The surface this antibody Fv covers on OcyC11, a venom toxin from Opisthacanthus cayaporum, is a patch of short strands and loops. It offers hydrophobic side chains to rest against, charged ones to pair with, and backbone groups that can form hydrogen bonds.

Target: NIPGTCRTHTGIILLSGEEWKDPNHCSTYRCSIFDGEAELEGVTCAAYHVPPHCRLVSAANELYPQCCPTVICSDKSR

Starting design: VH: EVTLKESGPALVKPTQTLTLTCTFSGFSLTTGNIVVGWIRQPPGKALEWLANINWDDSKLYNPSLKNRLTISKDTSKNQVVLTMTNMDPVDTATYYCARREDIRLDVWGQGTMVTVSS VL: DIQMTQSPSSLSASVGDRVTITCLASEDIYDLLAWYQQKPGKAPKLLIYAADDLESGVPSRFSGSGSGTDYTLTISSLQPEDFATYYCQQIGNAPFTFGGGTKVEIK

Co-folded model of the target and the binder:
């Protein structure tokens, strides 16, 4: 443990102000100092409501946020 | 052997955009413990950190210059590119790229002098 | 932004002298302090990282100490090749700021 730094679950050291994108999950982590303690904050993709005529489509081999799924809906008219 | 080398114009006119390329060898920007950054030094003055980029394309900019700086990378060419808009004579400096491994900024390029003058 | 106040701005000393250079941070930087040596026309060279860890290949006459906001670089016996400007840098919080430098001249 190095004071003033954050450590990702994969062992990477982040300085305060830095960000790390997880290659195995669509998420990002940012290191900051609050009240003299380093704190790692994670951000993940938005939750999605998917109507019956729609589906989630994600981009393989991308990092946050490009890996986040998008909702694609079929045209019911024809 | 790890090396970095800066390239770009030596002379830029005020208001123009500066583009600098850092070409490195002896490592790849493929793990999260390695960061490439840019630092500048006006003649006779102290060093000033500008920006960092890591393997996952995460970027960090000096907020005093944030609206003027863009950093990007081409991992296949082992290159990092810095773009700085609206150059002014006060931006005259030697520009360095450097590698940080974990908390050690251990290898620096030789630097390239950029003069901003009419 | 964390301000780094480095002193003195210059000094003159004789070969064999013990030299000390200080850096004061405006807030705690958690020992995340590096020291660099820069000779004219050259890029900075890392000497010390994490306040007191000597970089590989750096002579043992260089040492770092300090904690919190107060940090010191010591050259135990100054050599002619130590003529240079020295800079500290904090990496405790972005933006990662440098001290103003100390020019060491050999008397």
């Amino acid at each position: 443990n190095i004071p003033g730094t954050c450590r990702t679950h994969t062992g990477i050291i982040l300085l305060s102000g830095e960000e790390w994108k997880d290659p195995n999950h669509c998420s990002t982590y940012r290191c900051s100092i609050f009240d003299g303690e380093a704190e790692l904050e994670g951000v993940t993709c938005a939750a999605y409501h998917v109507p019956p005529h729609c589906r989630l489509v994600s981009a393989a081999n991308e990092l946050y946020p490009q890996c986040c799924p998008t909702v694609i809906c079929s045209d019911k008219s024809r | 052997e790890v090396t970095l080398k800066e390239s770009g114009p030596a002379l830029v006119k005020p208001t123009q955009t500066l583009t600098l390329t850092c070409t490195f060898s002896g490592f790849s920007l493929t793990t999260g413990n390695i960061v490439v950054g840019w630092i500048r030094q006006p003649p006779g003055k102290a060093l000033e950190w500008l920006a960092n980029i890591n393997w996952d394309d995460s970027k960090l900019y000096n907020p005093s210059l944030k609206n003027r700086l863009t950093i990007s990378k081409d991992t296949s060419k082992n290159q990092v590119v810095l773009t700085m808009t609206n150059m002014d004579p006060v931006d005259t400096a030697t520009y360095y790229c450097a590698r940080r491994e974990d908390i050690r900024l251990d290898v620096w390029g030789q630097g390239t002098m950029v003069t901003v003058s009419s | 932004d964390i301000q780094m106040t480095q002193s003195p701005s210059s000094l003159s000393a004789s070969v064999g002298d013990r030299v000390t250079i200080t850096c004061l941070a405006s807030e705690d930087i958690y020992d995340l302090l590096a020291w660099y040596q820069q000779k004219p026309g050259k890029a900075p060279k890392l000497l010390i990282y994490a306040a007191d860890d000597l970089e590989s290949g750096v002579p043992s006459r260089f040492s770092g100490s300090g904690s919190g906001t107060d940090y010191t670089l010591t050259i135990s016996s100054l050599q002619p090749e130590d003529f240079a400007t020295y800079y500290c840098q904090q990496i405790g919080n972005a933006p990662f700021t440098f001290g103003g430098g100390t020019k060491v001249e050999i008397k």

Every structure and binding effect here comes from computation, not measurement. HC and LC mark the binder's heavy and light chains, each numbered sequentially.

## Step 1: LC Y30H

LC Y30, in CDR-L1, lies against target P3, G4, I33 and G36. What does histidine do here?

Result: Predicted binding is about the same, so tyrosine stays. Histidine keeps target P3 and G4 and hydrogen-bonds to the G36 backbone, perhaps offsetting the lost I33 contact.

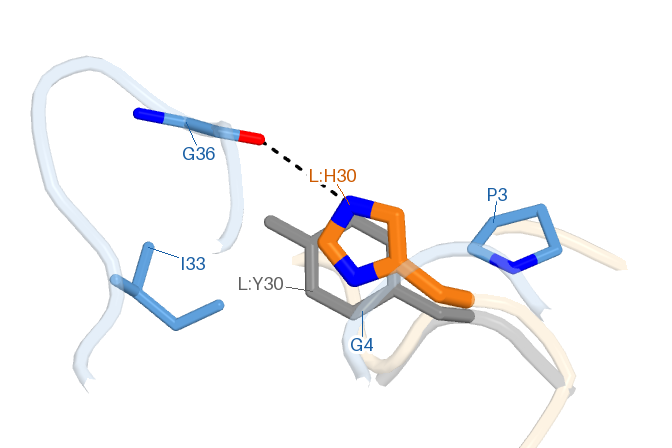
LC Y30H, with the old side chain gray, the new one orange, and target P3, G4, I33 and G36 blue. These views use one predicted model apiece and draw its polar contacts as dashes; the text goes by what most predictions agree on, which may be fewer bonds.

## Step 2: LC N93S

In CDR-L3, LC N93 touches and hydrogen-bonds to target S16. How does the shorter serine compare?

Result: The modelled interaction holds level, and the mutation is set aside. Serine only grazes target S16, and LC A94 loses its backbone bond there. New heavy-chain contacts with target I12 and W20 may compensate.

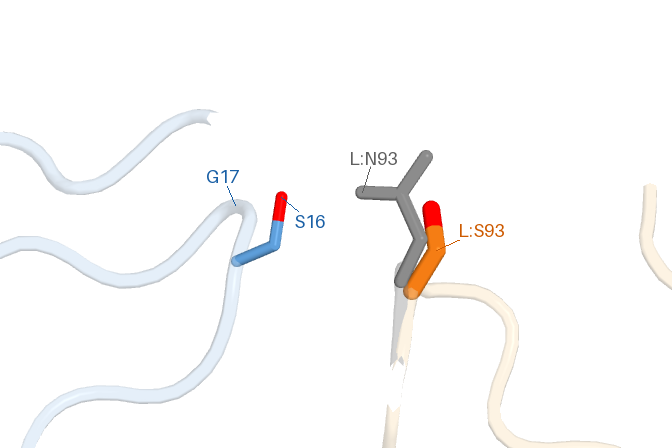
LC N93S beside target S16 and G17.

## Step 3: HC L60T

HC L60, in CDR-H2, rests on target G17. What happens with a small, polar threonine?

Result: The design is an equivalent predicted binder, and leucine remains. Threonine hardly reaches target G17 and E18, which suggests that close packing here is dispensable.

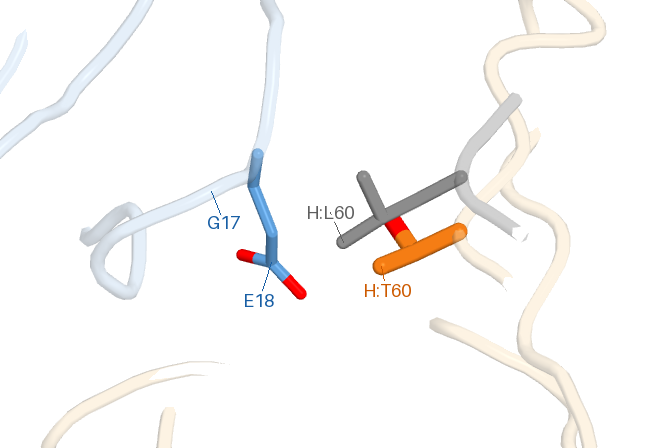
HC L60T near target G17 and E18.

## Step 4: LC L32W

LC L32, in CDR-L1, sits against target G4 and T5. How does tryptophan fare?

Result: The modelled interface deteriorates sharply, and the mutation is dropped. No reliable bound arrangement emerges, so new contacts cannot be read. The large ring may not fit so near the target loop.

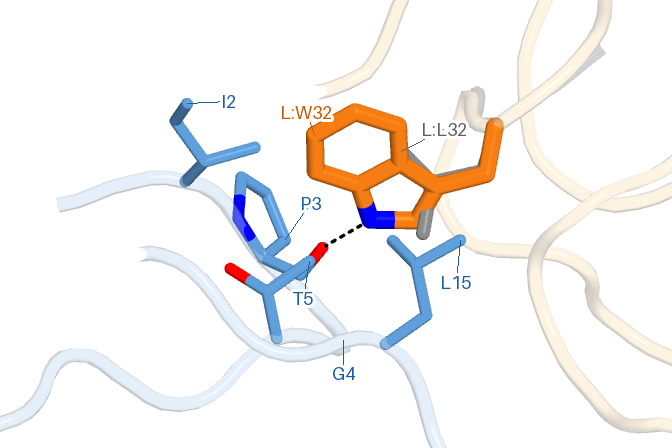
LC L32W with target I2, P3, G4, T5 and L15.

## Step 5: HC D56W + LC Y30L + LC F96V

HC D56, in CDR-H2, touches target W20 and K21 and bonds to the K21 backbone. LC Y30 covers target P3, G4, I33 and G36, while LC F96, in CDR-L3, meets target L15. What does replacing all three do?

Result: Predicted binding barely moves, and none is kept. HC W56 retains the backbone bond and adds target I12, LC L30 holds only G4 and I33, and LC V96 has no lasting contact. Light-chain bonds to target S16 also vanish, so gains and losses may cancel.

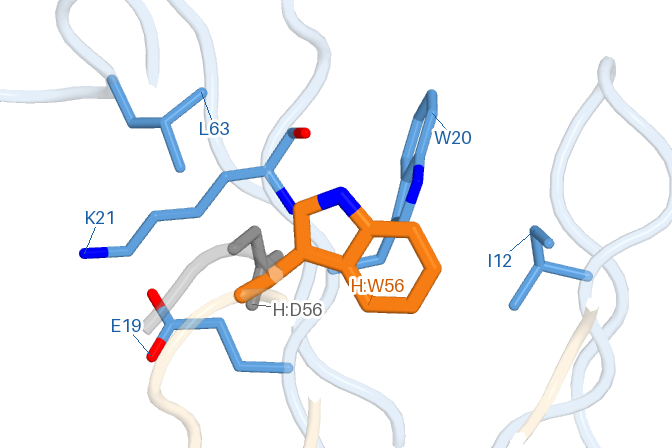
HC D56W among target I12, E19, W20, K21 and L63.

## Step 6: LC A94S

The backbone of LC A94, in CDR-L3, hydrogen-bonds to that of target S16. Does adding a hydroxyl matter?

Result: The modelled interaction is essentially unchanged, and the working design keeps alanine. Serine merely brushes target S16 and G17, while HC W55 gains a possibly compensating contact with target W20.

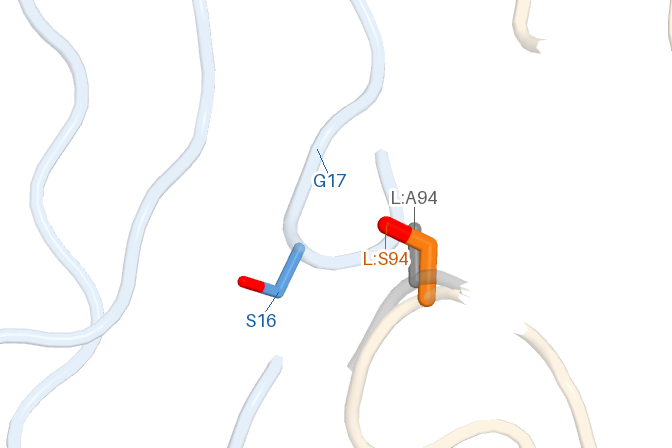
LC A94S beside target S16 and G17.

## Step 7: HC G32M + LC L32A + LC F96V

HC G32, in CDR-H1, skims target I12. LC L32 contacts target G4 and T5, and LC F96 contacts target L15. What follows from enlarging the first and shrinking the others?

Result: This is a far poorer predicted binder, with no dependable docked structure, and it is discarded. LC F96V is tolerated in step 5's combination, so suspicion falls on lost packing at LC 32 or crowding at HC 32, though neither is isolated.

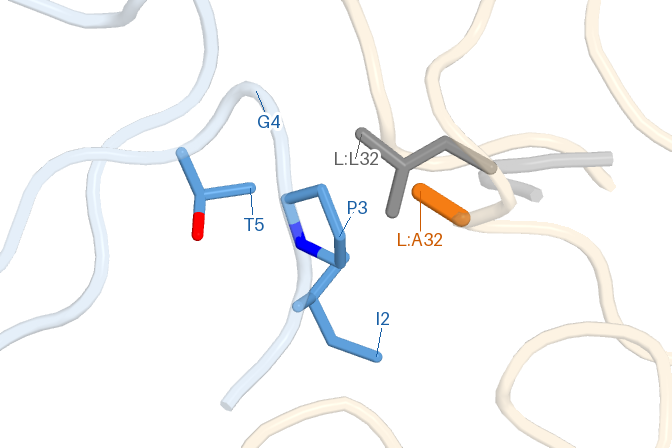
LC L32A with target I2, P3, G4 and T5.

## Step 8: LC F96W

LC F96 leans on target L15. What does a larger aromatic ring change?

Result: Predicted affinity is similar, and phenylalanine stays. Tryptophan also leans on target L15, apparently doing much the same hydrophobic job.

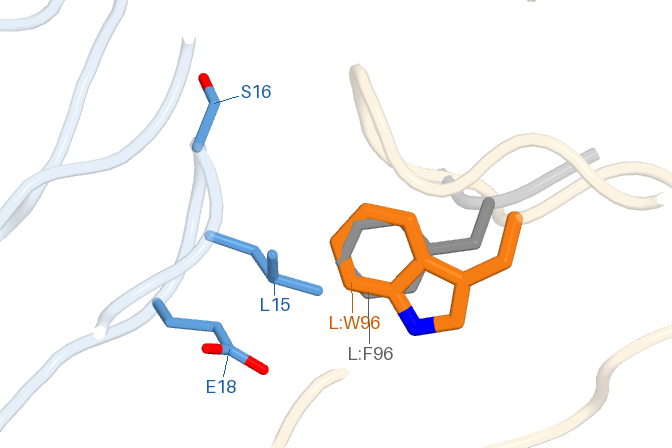
LC F96W near target L15, S16 and E18.

## Step 9: HC T30S + HC D56S + HC D102E

HC T30, in CDR-H1, has no stable target contact. HC D56 touches target W20 and bonds to the K21 backbone, and HC D102, in CDR-H3, just reaches target I13. How do these mutations play out together?

Result: The variant is predicted to bind more tightly and becomes the working design. HC S56 preserves the backbone bond, HC E102 settles against target I13, and HC S30 stays out of contact. HC N33 gains hydrogen bonds to the backbone of target G11 and I13, and HC W55 meets target W20. Glutamate's extra methylene plausibly helps it reach the isoleucine, but the credit belongs to the whole set.

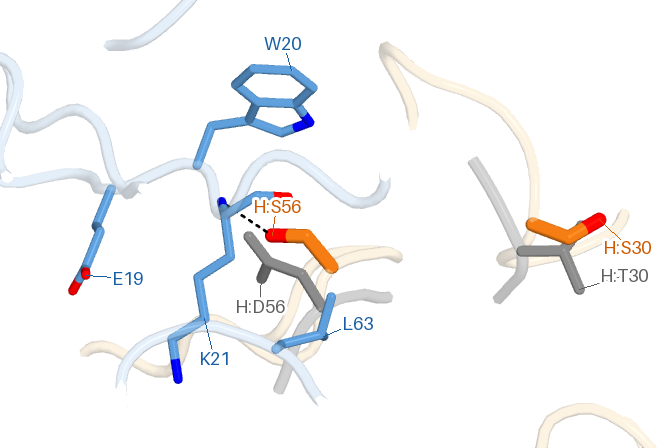
HC D56S and HC T30S, with target E19, W20, K21 and L63.

## Step 10: LC A94S

LC A94 still pairs backbone to backbone with target S16. What does serine do alongside the altered heavy chain?

Result: The modelled interface improves slightly, and serine is carried forward. Unlike in step 6, the backbone bond survives. No new contact explains the gain, which seems to depend on the surrounding design.

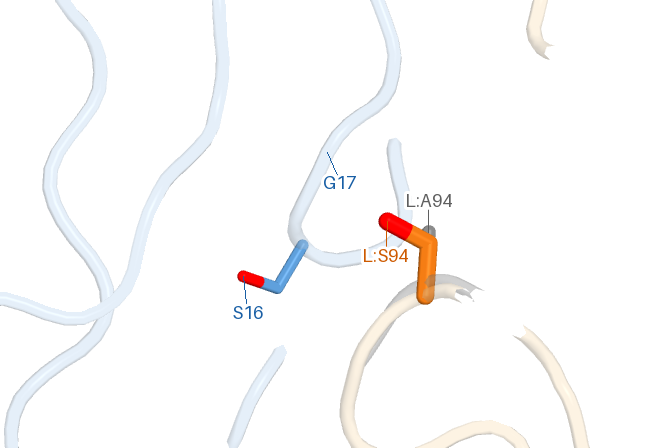
LC A94S with target S16 and G17.

## Step 11: HC N52R + HC S58N + HC E102V

In CDR-H2, HC N52 grazes target E18, while HC S58 touches target E19 and bonds to its backbone. HC E102 rests on target I13. What do arginine, asparagine and valine bring?

Result: The modelled interaction gets much weaker, and the working design stands. HC R52 forms a salt bridge with target E18, HC N58 bonds to E19, and HC V102 keeps I13. However, bonds to the backbone of target G11 and K21 disappear. Since HC R100 pairs with target E18 from the start, another arginine may add little while disturbing the fit, though no single mutation can be blamed.

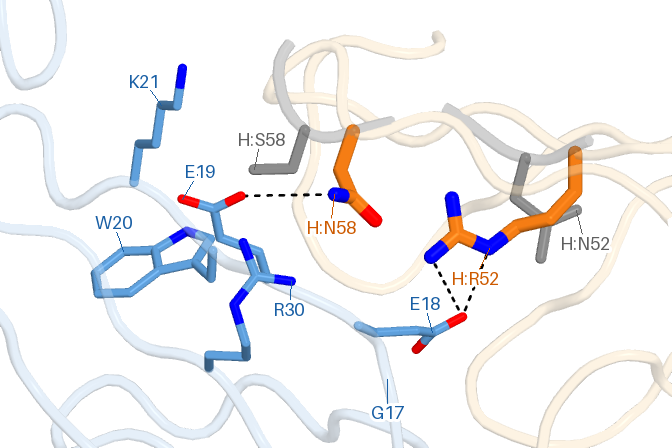
HC S58N and HC N52R along target G17 through K21.

## Step 12: HC R104L + HC L105V + LC S94A

HC R104 and HC L105, in CDR-H3, make no persistent target contact, while LC S94 bonds to the backbone of target S16. What is the effect of changing that pair and restoring alanine?

Result: The design is predicted to bind more weakly and is not adopted. The new heavy-chain residues remain off the target, and alanine keeps the backbone bond. Elsewhere, HC N33 loses target I12, HC W55 loses P23, and HC N54 loses its E19 bond, suggesting an indirect shift in the loops.

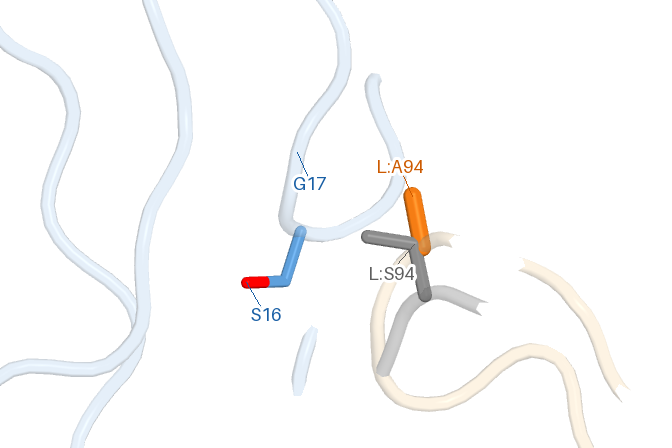
LC S94A beside target S16 and G17.

## Step 13: HC N54V

HC N54, in CDR-H2, bonds to the backbone of target E19 and touches W20. How does nonpolar valine compare?

Result: Predicted binding is comparable, and asparagine is retained. Valine makes no consistent contact. The bond to the target K21 backbone passes from HC S56 to HC S58, hinting that this loop can rearrange its hold.

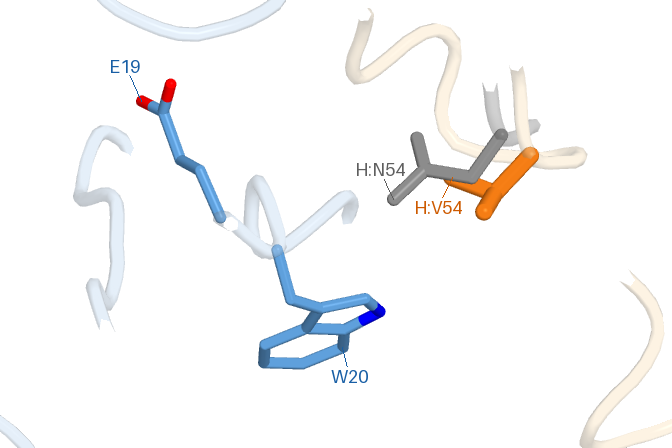
HC N54V near target E19 and W20.

## Step 14: LC I91L

LC I91, in CDR-L3, presses against target L15. Does moving the side chain's branch point make a difference?

Result: The modelled interaction gets slightly stronger, and leucine joins the working design. It still contacts target L15, and HC L60 now reaches target E18. Leucine's shape may suit this hydrophobic spot a little better.

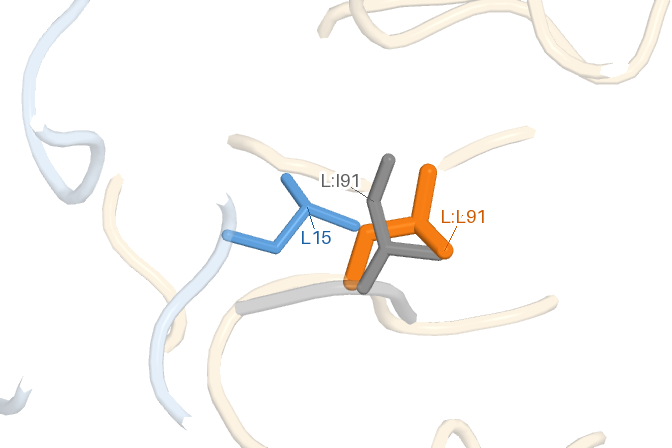
LC I91L against target L15.

## Step 15: LC S94L

LC S94 shares a backbone hydrogen bond with target S16. What happens when leucine takes its place?

Result: The variant is a poorer predicted binder, so serine stays. Leucine scarcely meets target S16, and HC N33 loses its bonds to the backbone of target G11 and I13. Loosening the S16 contact is harmless in step 6, so the cost here may come from added bulk shifting the wider interface.

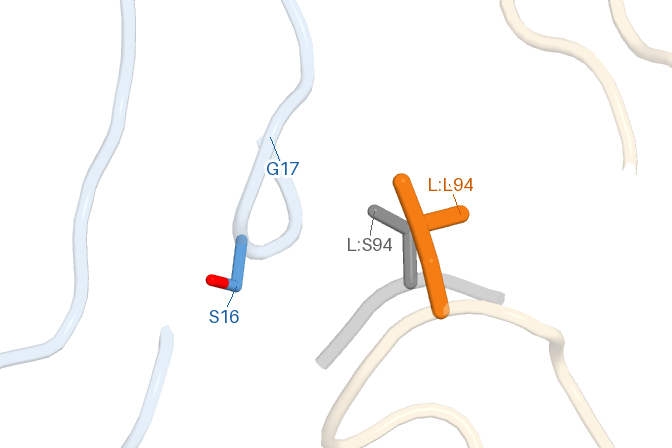
LC S94L beside target S16 and G17.

## What the predictions favor

The best design is the one from step 14, carrying HC T30S + HC D56S + HC D102E + LC I91L + LC A94S. It is a far better predicted binder than the start, with moderate confidence in its modelled interface.

Final design: VH: EVTLKESGPALVKPTQTLTLTCTFSGFSLSTGNIVVGWIRQPPGKALEWLANINWSDSKLYNPSLKNRLTISKDTSKNQVVLTMTNMDPVDTATYYCARREEIRLDVWGQGTMVTVSS VL: DIQMTQSPSSLSASVGDRVTITCLASEDIYDLLAWYQQKPGKAPKLLIYAADDLESGVPSRFSGSGSGTDYTLTISSLQPEDFATYYCQQLGNSPFTFGGGTKVEIK

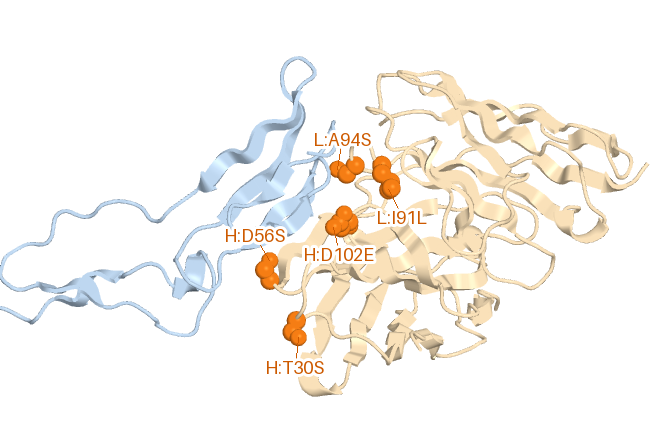
The final complex, with the target pale blue, the binder pale orange, and side chains that differ from the start as orange spheres.

The predictions favor small polar side chains along the target's exposed backbone: HC N33 at target G11 and I13, HC S56 at K21, and HC S58 and the replaceable HC N54 at E19. Target L15 suits hydrophobic partners, with leucine at LC 91 and either aromatic tried at LC 96. HC R100 also touches that leucine while pairing its charge with target E18, and glutamate at HC 102 has the reach for target I13.

On the light-chain side, the models prefer a medium-sized leucine at LC 32, against target G4 and T5, and a small residue at LC 94, beside target S16. LC 30, LC 93 and HC 60 appear more forgiving. The predictions argue against bulk at LC 32 or LC 94, and against combinations that give up the heavy chain's bonds to the target backbone, even when a new salt bridge comes in return.